Shaping a nanobody to the helices of a YlbF family regulator

One tyrosine stands out on the helical surface of our target, a YlbF family regulator from a Clostridiales bacterium: all three binding loops of the starting nanobody reach it. Every structure and outcome here is a model's prediction, plausible but unconfirmed by experiment.

The target sequence, possibly one domain of the protein, is: MEIMQAAEQLGRAIKESELYRRFESAKSAYENDQTLMGYLGEYQADKKTLERAGQMEEVDTHLVDTLNERIDELYKLVTENPVYIEYVGAQEAVNRLMEEVNIKITHTITGRMPCSHGCADCASCHHEHE

The starting nanobody, 125 residues long, is: QVQLQESGGGLVQAGGSLRLSCAASGHIVKPFIYGWFRQAPGKEREFVGAINWREGRTSYADSVKDRFTISRDNAKNTVYLEMNNLKPEDTAVYYCAAPSNFIIFYSDPDEYEYWGQGTQVTVSS

Structure prediction before any mutation:
């Protein structure tokens, strides 16, 4: 099997995996959540207002404080939302899969396994004479 | 609008320690996240770690976990990267970065809009 053909087959296997399908589903749920999109839109508007206010010669400190309090609230509303949490978690799972794939490829090429890969005796995990 | 300036880089012996600083200024909206990245010659930028400014929660690349610590000083608007047990493979230009929006993927440099100019860390064997 040619190297590029193997790479393409690997890419298809990843794309069809349950982990990647979870990520695609979570991404779609995130992008279509009108509550979250509303919070993100408000955050952008408030940030823009703050940036303009900070450029004025006389800064309205009451406005700045009020908007920063709202921005802190929006941050919590977004980051505590289950749809956001699942999207982040699903991406982290895909990232971990990609790292495991890289480790498998490296081990197949060199015969070596990193010590952090759950080996009980780190010295015996390195197959340096292979 | 956000300006970031790293400092504290230098030459250090393997096994040594170094503390980098990232001073943030020019913002009226404080970023929620600061990230540390590094770039060795001939390599792509690599995620090192990130801190959620408001919660203090940190995340690290596996290669530096347990050796590097990110912290913050609210009064100085400064993020720190404390690097212990340094190895020659840690040699790189270290960058601090901040996003302009909420970010999903802390390790993705494309989510970060603002970057410092970098500070060189060289670890000799």
């Amino acid at each position: 099997m040619e190297i590029m053909q193997a790479a393409e087959q690997l890419g298809r296997a990843i794309k069809e995996s349950e982990l990647y399908r979870r990520f695609e589903s979570a991404k779609s749920a995130y992008e279509n959540d009108q509550t979250l999109m509303g919070y993100l839109g408000e955050y952008q508007a408030d940030k823009k207002t703050l940036e303009r206010a900070g450029q004025m010669e006389e800064v309205d400190t009451h406005l700045v404080d009020t908007l920063n309090e709202r921005i802190d609230e929006l941050y919590k509303l977004v980051t505590e939302n289950p749809v956001y949490i699942e999207y982040v978690g699903a991406q982290e799972a895909v990232n971990r899969l990609m790292e495991e794939v890289n480790i498998k490829i490296t081990h197949t090429i060199t015969g070596r396994m990193p010590c952090s890969h759950g080996c009980a005796d780190c010295a015996s995990c390195h197959h340096e004479h292979e | 609008q956000v300006q970031l300036q790293e400092s504290g880089g230098g030459l250090v012996q393997a096994g040594g320690s170094l503390r980098l600083s990232c001073a943030a200024s020019g913002h009226i909206v404080k970023p929620f996240i600061y990230g540390w990245f590094r770039q060795a010659p001939g390599k792509e930028r690599e995620f090192v770690g990130a801190i959620n400014w408001r919660e203090g929660r940190t995340s690290y690349a596996d290669s530096v976990k347990d050796r590097f610590t990110i912290s913050r000083d609210n009064a100085k608007n400064t993020v720190y990267l404390e690097m212990n047990n340094l190895k020659p493979e840690d040699t790189a230009v270290y960058y601090c970065a901040a996003p302009s929006n909420f970010i999903i993927f802390y390790s993705d440099p494309d989510e970060y809009e603002y970057w410092g100019q970098g500070t060189q860390v060289t670890v000799s064997s």

Residues are numbered sequentially along each chain, without an antibody numbering scheme. That tyrosine is the target's Tyr75, met by the binder's Phe32 in CDR1, Asn52 in CDR2 and Phe102 in CDR3. Around it lie more aromatic and aliphatic side chains, mixed with polar and charged ones. Every swap is made in the binder, and each mutant is compared with the baseline, the best design up to that point.

Is the pair S100A and F102S likely to strengthen binding? No, it probably weakens it. In the baseline's CDR3, Ser100 makes a backbone hydrogen bond to the target's Lys47, and Phe102 nestles among the target's Leu40, Tyr43, Tyr75 and Val78. The model cannot place the mutant with confidence. A small, polar serine seems a poor filling for that greasy hollow, although either swap could be responsible.

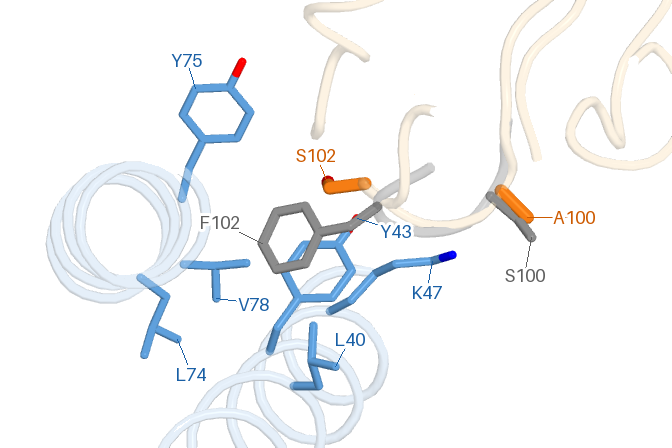
F102S and S100A are laid onto the earlier pose near the target's Leu40, Tyr43, Lys47, Tyr75 and Val78, with old side chains gray, new ones orange and target residues blue. Here and below, any dashes link polar atoms that lie close in one sampled model; the text goes by what most predictions agree on, which may be fewer bonds.

How does the S107R mutant fare against the baseline? It is predicted to fare about equally. Ser107 in CDR3 only grazes the target's Asn95, whereas arginine reaches a salt bridge with the target's Glu92. The pose shifts, adding hydrogen bonds from CDR3 to the target's Tyr43, Lys47 and Tyr84 but separating the binder's Ile28 from the target's Leu50. The gains and losses may simply cancel, and serine stays.

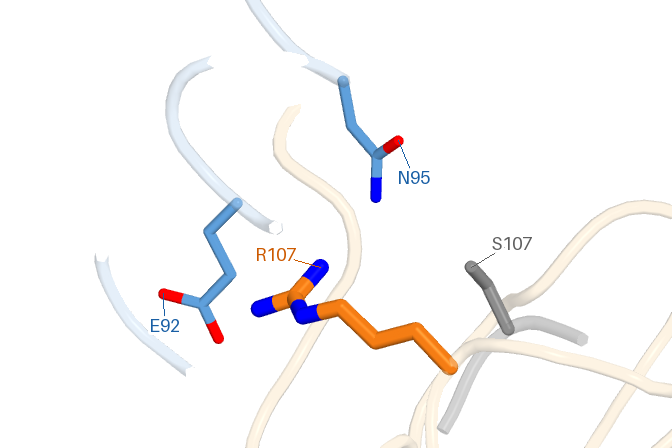
S107R is shown with the target's Glu92 and Asn95.

True or false: F32L makes the nanobody a weaker binder. True, according to the prediction. Phe32 in CDR1 rests against the target's Tyr43, Ile71 and Tyr75, and with leucine no reliable pose emerges. Leucine is hydrophobic too, but smaller and without a flat ring, and this particular baseline may depend on the fuller contact.

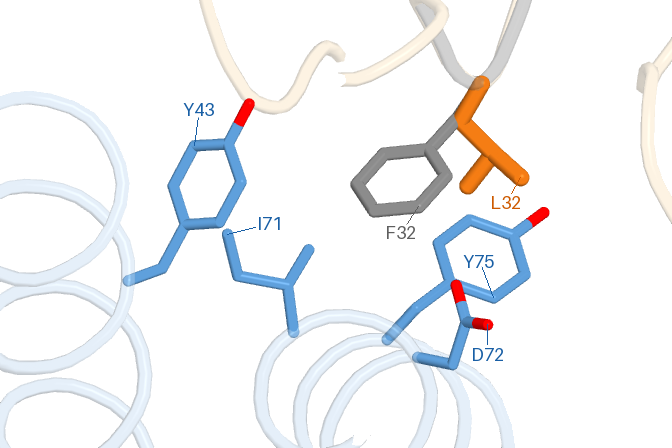
F32L is laid onto the earlier pose beside the target's Tyr43, Ile71 and Tyr75.

Does F32L combined with N101H leave binding intact? No, it is expected to impair binding. Besides shrinking Phe32, this mutant replaces Asn101 in CDR3, which leans on the target's Tyr43 and hydrogen bonds to its Gln44. The placement is again uncertain. Since F32L alone already does harm here, we learn only that histidine offers no rescue.

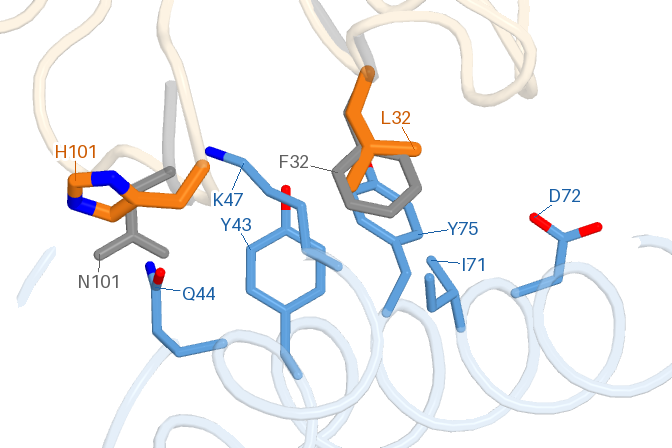
F32L and N101H are laid onto the earlier pose near the target's Tyr43, Gln44, Ile71 and Tyr75.

How do R54Y and E55L affect the favorability of binding? The predicted favorability goes down. In CDR2, Arg54 lies against the target's Asp72 and forms a salt bridge with it, while Glu55 just brushes the target's Tyr75. The mutant has no dependable pose. Tyrosine cannot supply the positive charge that suits an aspartate, which is a plausible cause, but the leucine may also contribute.

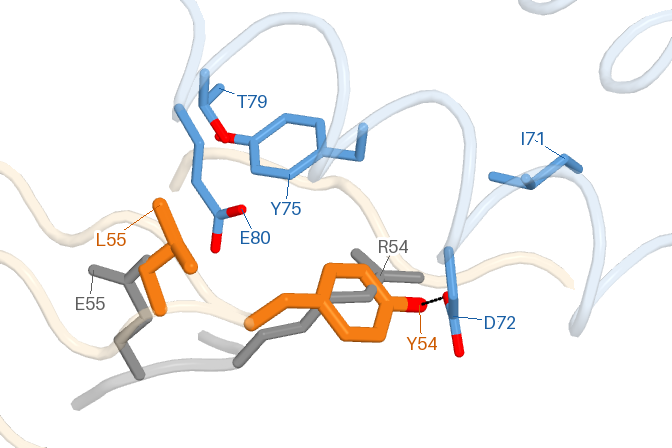
R54Y and E55L are shown near the target's Asp72, Tyr75 and Thr79.

Are S100Q and F102Y likely to tighten binding? No, they probably loosen it. Glutamine adds bulk where the binder's Ser100 sits close to the target's Lys47. Tyrosine keeps the ring of Phe102 but brings a hydroxyl toward the target's Leu40 and Val78, which cannot hydrogen bond to it with their side chains. Either change might explain why the model finds no convincing arrangement.

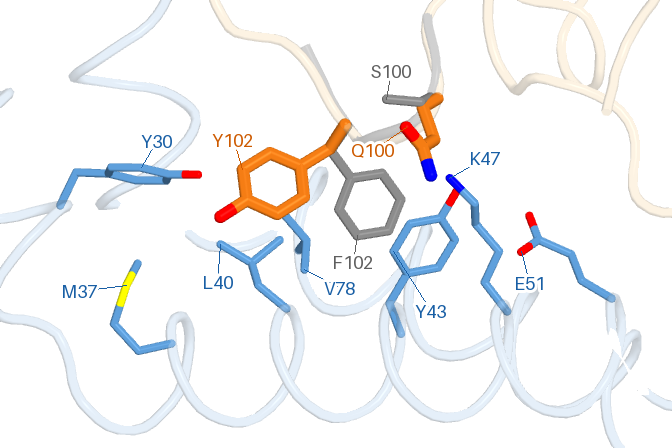
F102Y and S100Q are laid onto the earlier pose near the target's Leu40, Tyr43, Lys47 and Val78.

How does the mutant with F32N and S100G compare? It fares worse in the model. Asparagine puts a polar amide where the binder's Phe32 covers the target's Tyr43, Ile71 and Tyr75, and glycine makes CDR3 more flexible at its backbone bond to the target's Lys47. The pose becomes doubtful, and the two effects cannot be separated.

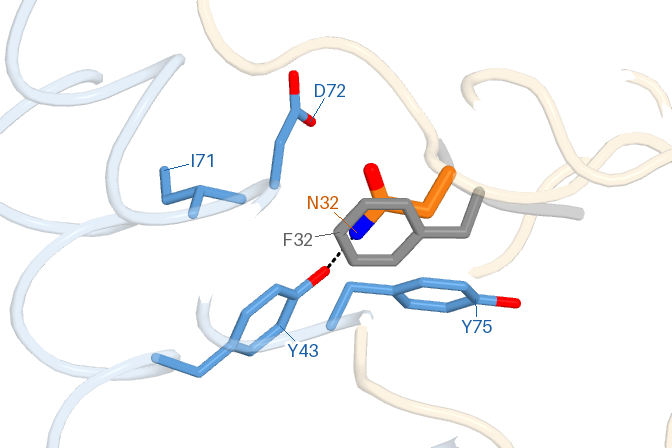
F32N is shown with the target's Tyr43, Ile71 and Tyr75.

True or false: F102W weakens binding. True, it is predicted to become weaker. Tryptophan is aromatic and largely hydrophobic, yet with it in place of the binder's Phe102 the model no longer settles on a pose. As this swap comes alone, it suggests that the hollow between the target's Leu40, Tyr43, Tyr75 and Val78 selects for size and shape. Phenylalanine appears to fit it better than a double ring does.

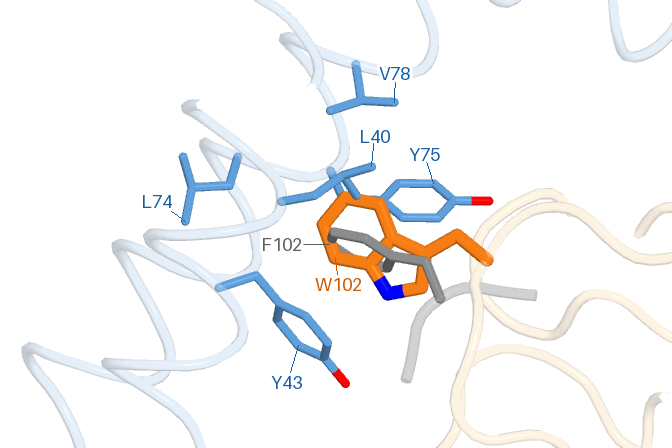
F102W is shown among the target's Leu40, Tyr43, Leu74, Tyr75 and Val78.

Does binding survive N101P unharmed? No, the model expects it to suffer, and offers no trustworthy pose. Proline lacks the amide side chain with which the binder's Asn101 can engage the target's Tyr43 and Gln44. It also restricts the backbone right beside Phe102, so the cause could be lost contact, a distorted loop or both.

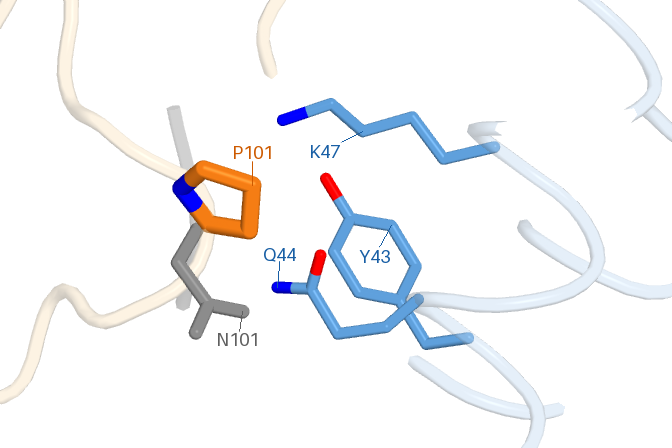
N101P is laid onto the earlier pose beside the target's Tyr43, Gln44 and Lys47.

What does F105N do to the favorability of binding? The predicted favorability goes up by a large margin. Phe105 in CDR3 lies against the target's Phe23, Tyr87 and Gln91. Asparagine gives up the aromatic neighbors, stays against Gln91 and adds a hydrogen bond to the target's Asn95.

The rest of the loop adjusts too. The binder's Ser100 gains a backbone hydrogen bond to the target's Gln44, Asn101 trades its own bond to Gln44 for close packing, and Phe102 reaches the target's Thr79. A small amide apparently suits the polar edge of the site and may let the loop seat better. This mutant becomes the baseline.

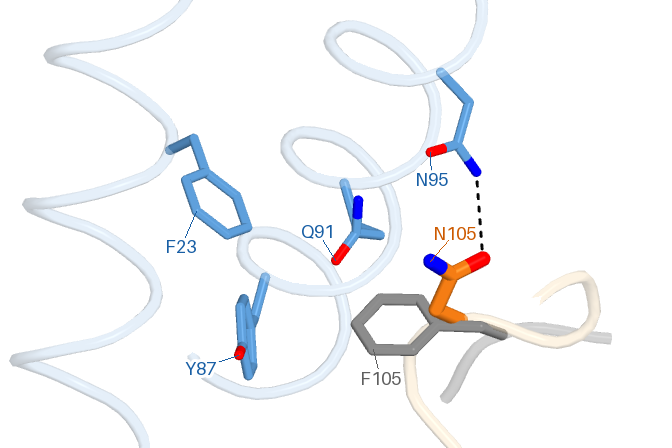
F105N is shown with the target's Phe23, Tyr87, Gln91 and Asn95.

Is I103K likely to strengthen binding? No, it probably weakens it greatly. Ile103 in CDR3 holds the target's Tyr84 through a backbone hydrogen bond, and lysine keeps that bond. The binder's Phe102 does lose touch with the target's Thr79, but the contacts hardly explain so large a drop. Perhaps a long, charged side chain unsettles the loop.

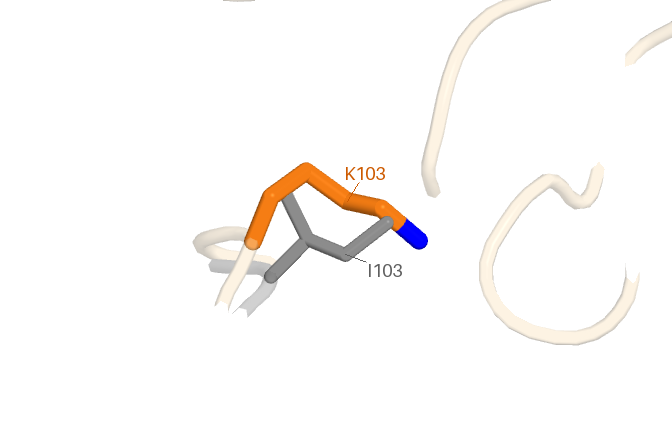
I103K is shown with no target residue close enough to be drawn.

How does the mutant with N101E and I103E fare? It is predicted to fare far worse. In this baseline, the binder's Asn101 sits against the target's Tyr43 and Gln44 and hydrogen bonds to the backbone of its Leu40, while Ile103 bonds to its Tyr84. With glutamates, the model cannot dock the binder reliably. Negative charges on both sides of Phe102 may be costly to draw out of water, though neither swap is tested alone.

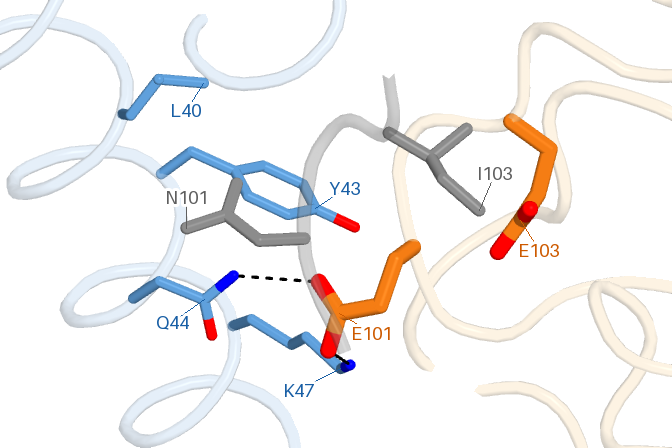
N101E and I103E are shown near the target's Leu40, Tyr43, Gln44 and Lys47.

True or false: I103L makes the nanobody a weaker binder. False; its predicted binding barely shifts. Leucine preserves the backbone hydrogen bond to the target's Tyr84, just as lysine does, but it is uncharged. The binder's position 103 therefore seems to care more about nonpolar character than exact branching. The baseline keeps its isoleucine.

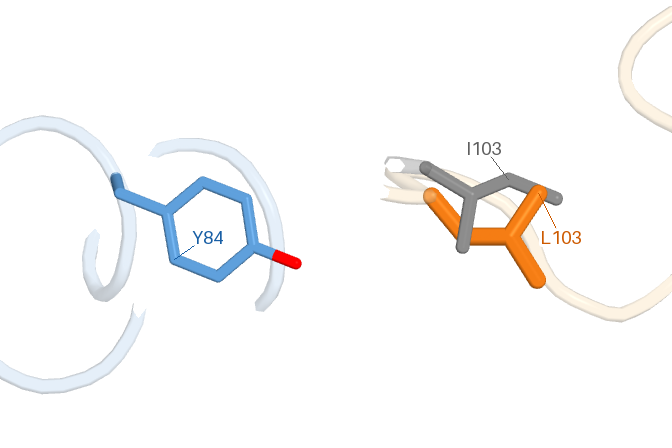
I103L is shown beside the target's Tyr84.

Do F32L and I103V together leave binding intact? Yes, in the model it is essentially untouched. The binder's Leu32 meets the target's Tyr43 and Tyr75, as Phe32 does in this baseline, and Val103 retains the backbone bond to the target's Tyr84. Recall that F32L is harmful in the starting design. Asn105, or the accompanying valine, may make the interface more forgiving, so a swap's effect depends on its setting. Neither swap is adopted here.

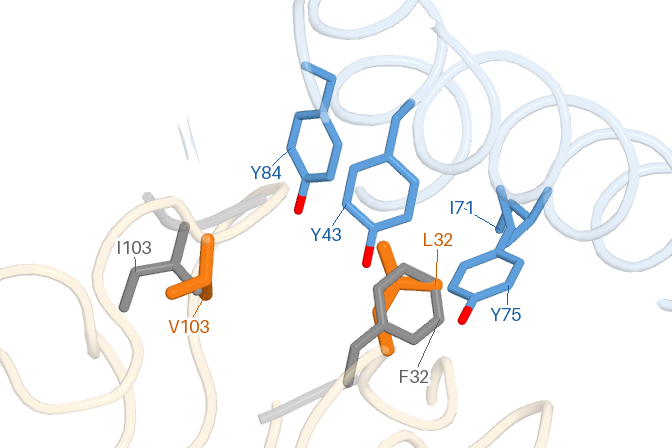
F32L and I103V are shown with the target's Tyr43, Ile71, Tyr75 and Tyr84.

How is the favorability of binding affected by P99A with I103V? It is predicted to go up. Neither proline nor alanine at position 99 of CDR3 has lasting contact with the target, and Val103 keeps the usual bond to the target's Tyr84. The changes appear elsewhere. The binder's Glu55 settles against the target's Tyr75, and its framework residue Asp62 gains a salt bridge with the target's Arg96 and a backbone hydrogen bond to Glu99.

Meanwhile, the binder's Ser100 loses its bond to the target's Gln44, and Asn101 eases away from the target's Tyr43 and Gln44. Removing proline might let the loop relax and the nanobody sit differently, but the credit belongs to the pair. Both swaps pass into the new baseline.

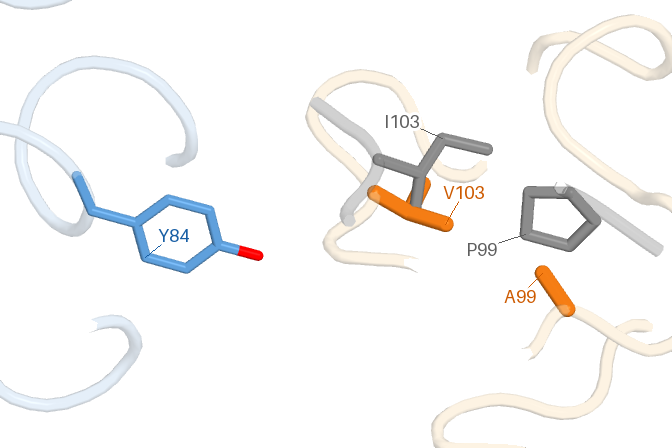
I103V and P99A are shown with the target's Tyr84.

Are Y106V and Y114F likely to strengthen binding? No, they are probably neutral. In CDR3, Tyr106 rests on the target's Val88 and Tyr114 only skims its Glu51. Neither replacement keeps a steady contact, which suggests that these peripheral touches contribute little. Both tyrosines remain.

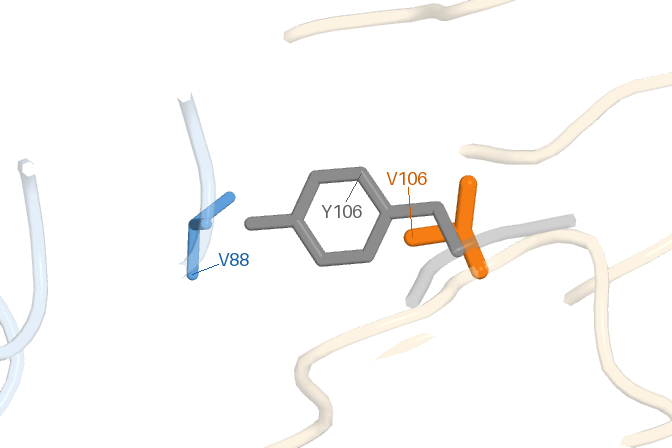
Y106V is shown beside the target's Val88.

How does the mutant with I104L and S107D compare with the baseline? It is expected to fare far worse. Ile104 in CDR3 fits among the target's Tyr30, Tyr84, Tyr87, Val88 and Gln91, but leucine reaches only Tyr84 and Tyr87. Aspartate drops the hydrogen bond from the binder's Ser107 to the target's Asn95, and may be repelled by the target's Glu92.

Farther off, the binder's Glu55 loses the target's Tyr75, and Asp62 loses its salt bridge to Arg96. New hydrogen bonds from the binder's Ile28 and Ser100 to the target's Asn68 and Lys47, respectively, do not appear to compensate. Poorer packing is a plausible cause, but either swap could drive the loss.

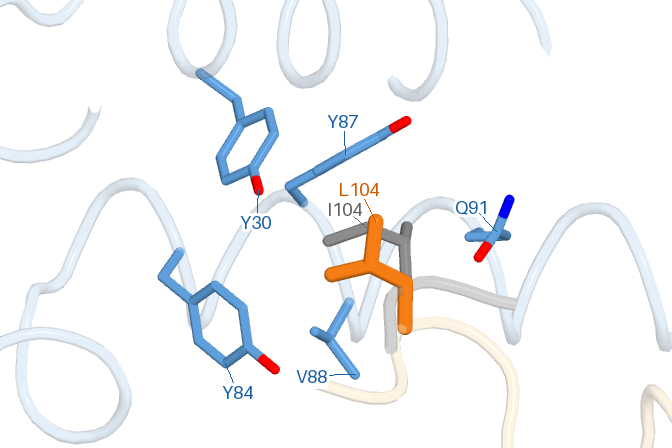
I104L is shown among the target's Tyr30, Tyr84, Tyr87, Val88 and Gln91.

The best design overall carries P99A, I103V and F105N. It is predicted to bind far better than the starting nanobody, and its interface is modelled with confidence.

Its sequence is: QVQLQESGGGLVQAGGSLRLSCAASGHIVKPFIYGWFRQAPGKEREFVGAINWREGRTSYADSVKDRFTISRDNAKNTVYLEMNNLKPEDTAVYYCAAASNFVINYSDPDEYEYWGQGTQVTVSS

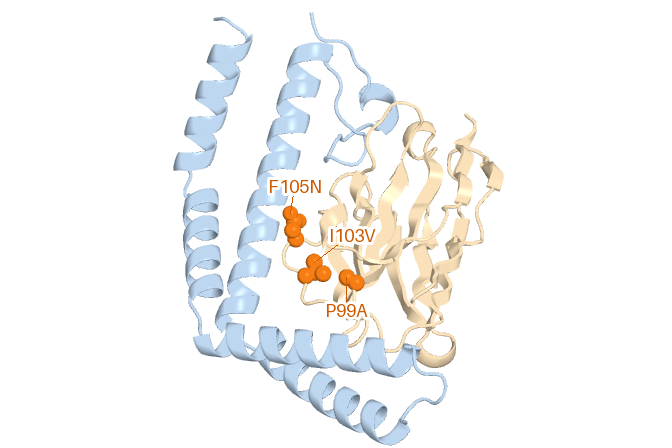
The whole final complex is shown with the target pale blue, the binder pale orange and the side chains that differ from the start as orange spheres.

What, then, does this target want? The predictions favor a hydrophobic center supplied by CDR3: phenylalanine at binder position 102, among the target's Leu40, Tyr43, Tyr75 and Val78, and isoleucine at 104, against its Tyr30, Tyr84 and Tyr87. Between them, position 103 suits an aliphatic side chain, with the backbone bonding to the target's Tyr84. Position 32 in CDR1 suits a hydrophobic residue, phenylalanine being the safer choice.

Around that center, the predictions favor well-placed polar groups. The clearest case is asparagine at binder position 105, facing the target's Gln91 and Asn95. The best design also keeps Ser100 and Asn101 near the target's Gln44 and Lys47, Ser107 at its Asn95, and Arg54 and Glu55 at its Asp72 and Tyr75. Alanine at 99 is favored together with valine at 103, a pairing that brings the binder's Asp62 to the target's Arg96.

The predictions argue against tryptophan at 102, proline at 101, charge at 103 and a return to phenylalanine at 105. They also discourage replacing Arg54 or Ile104, though that evidence comes only from paired swaps.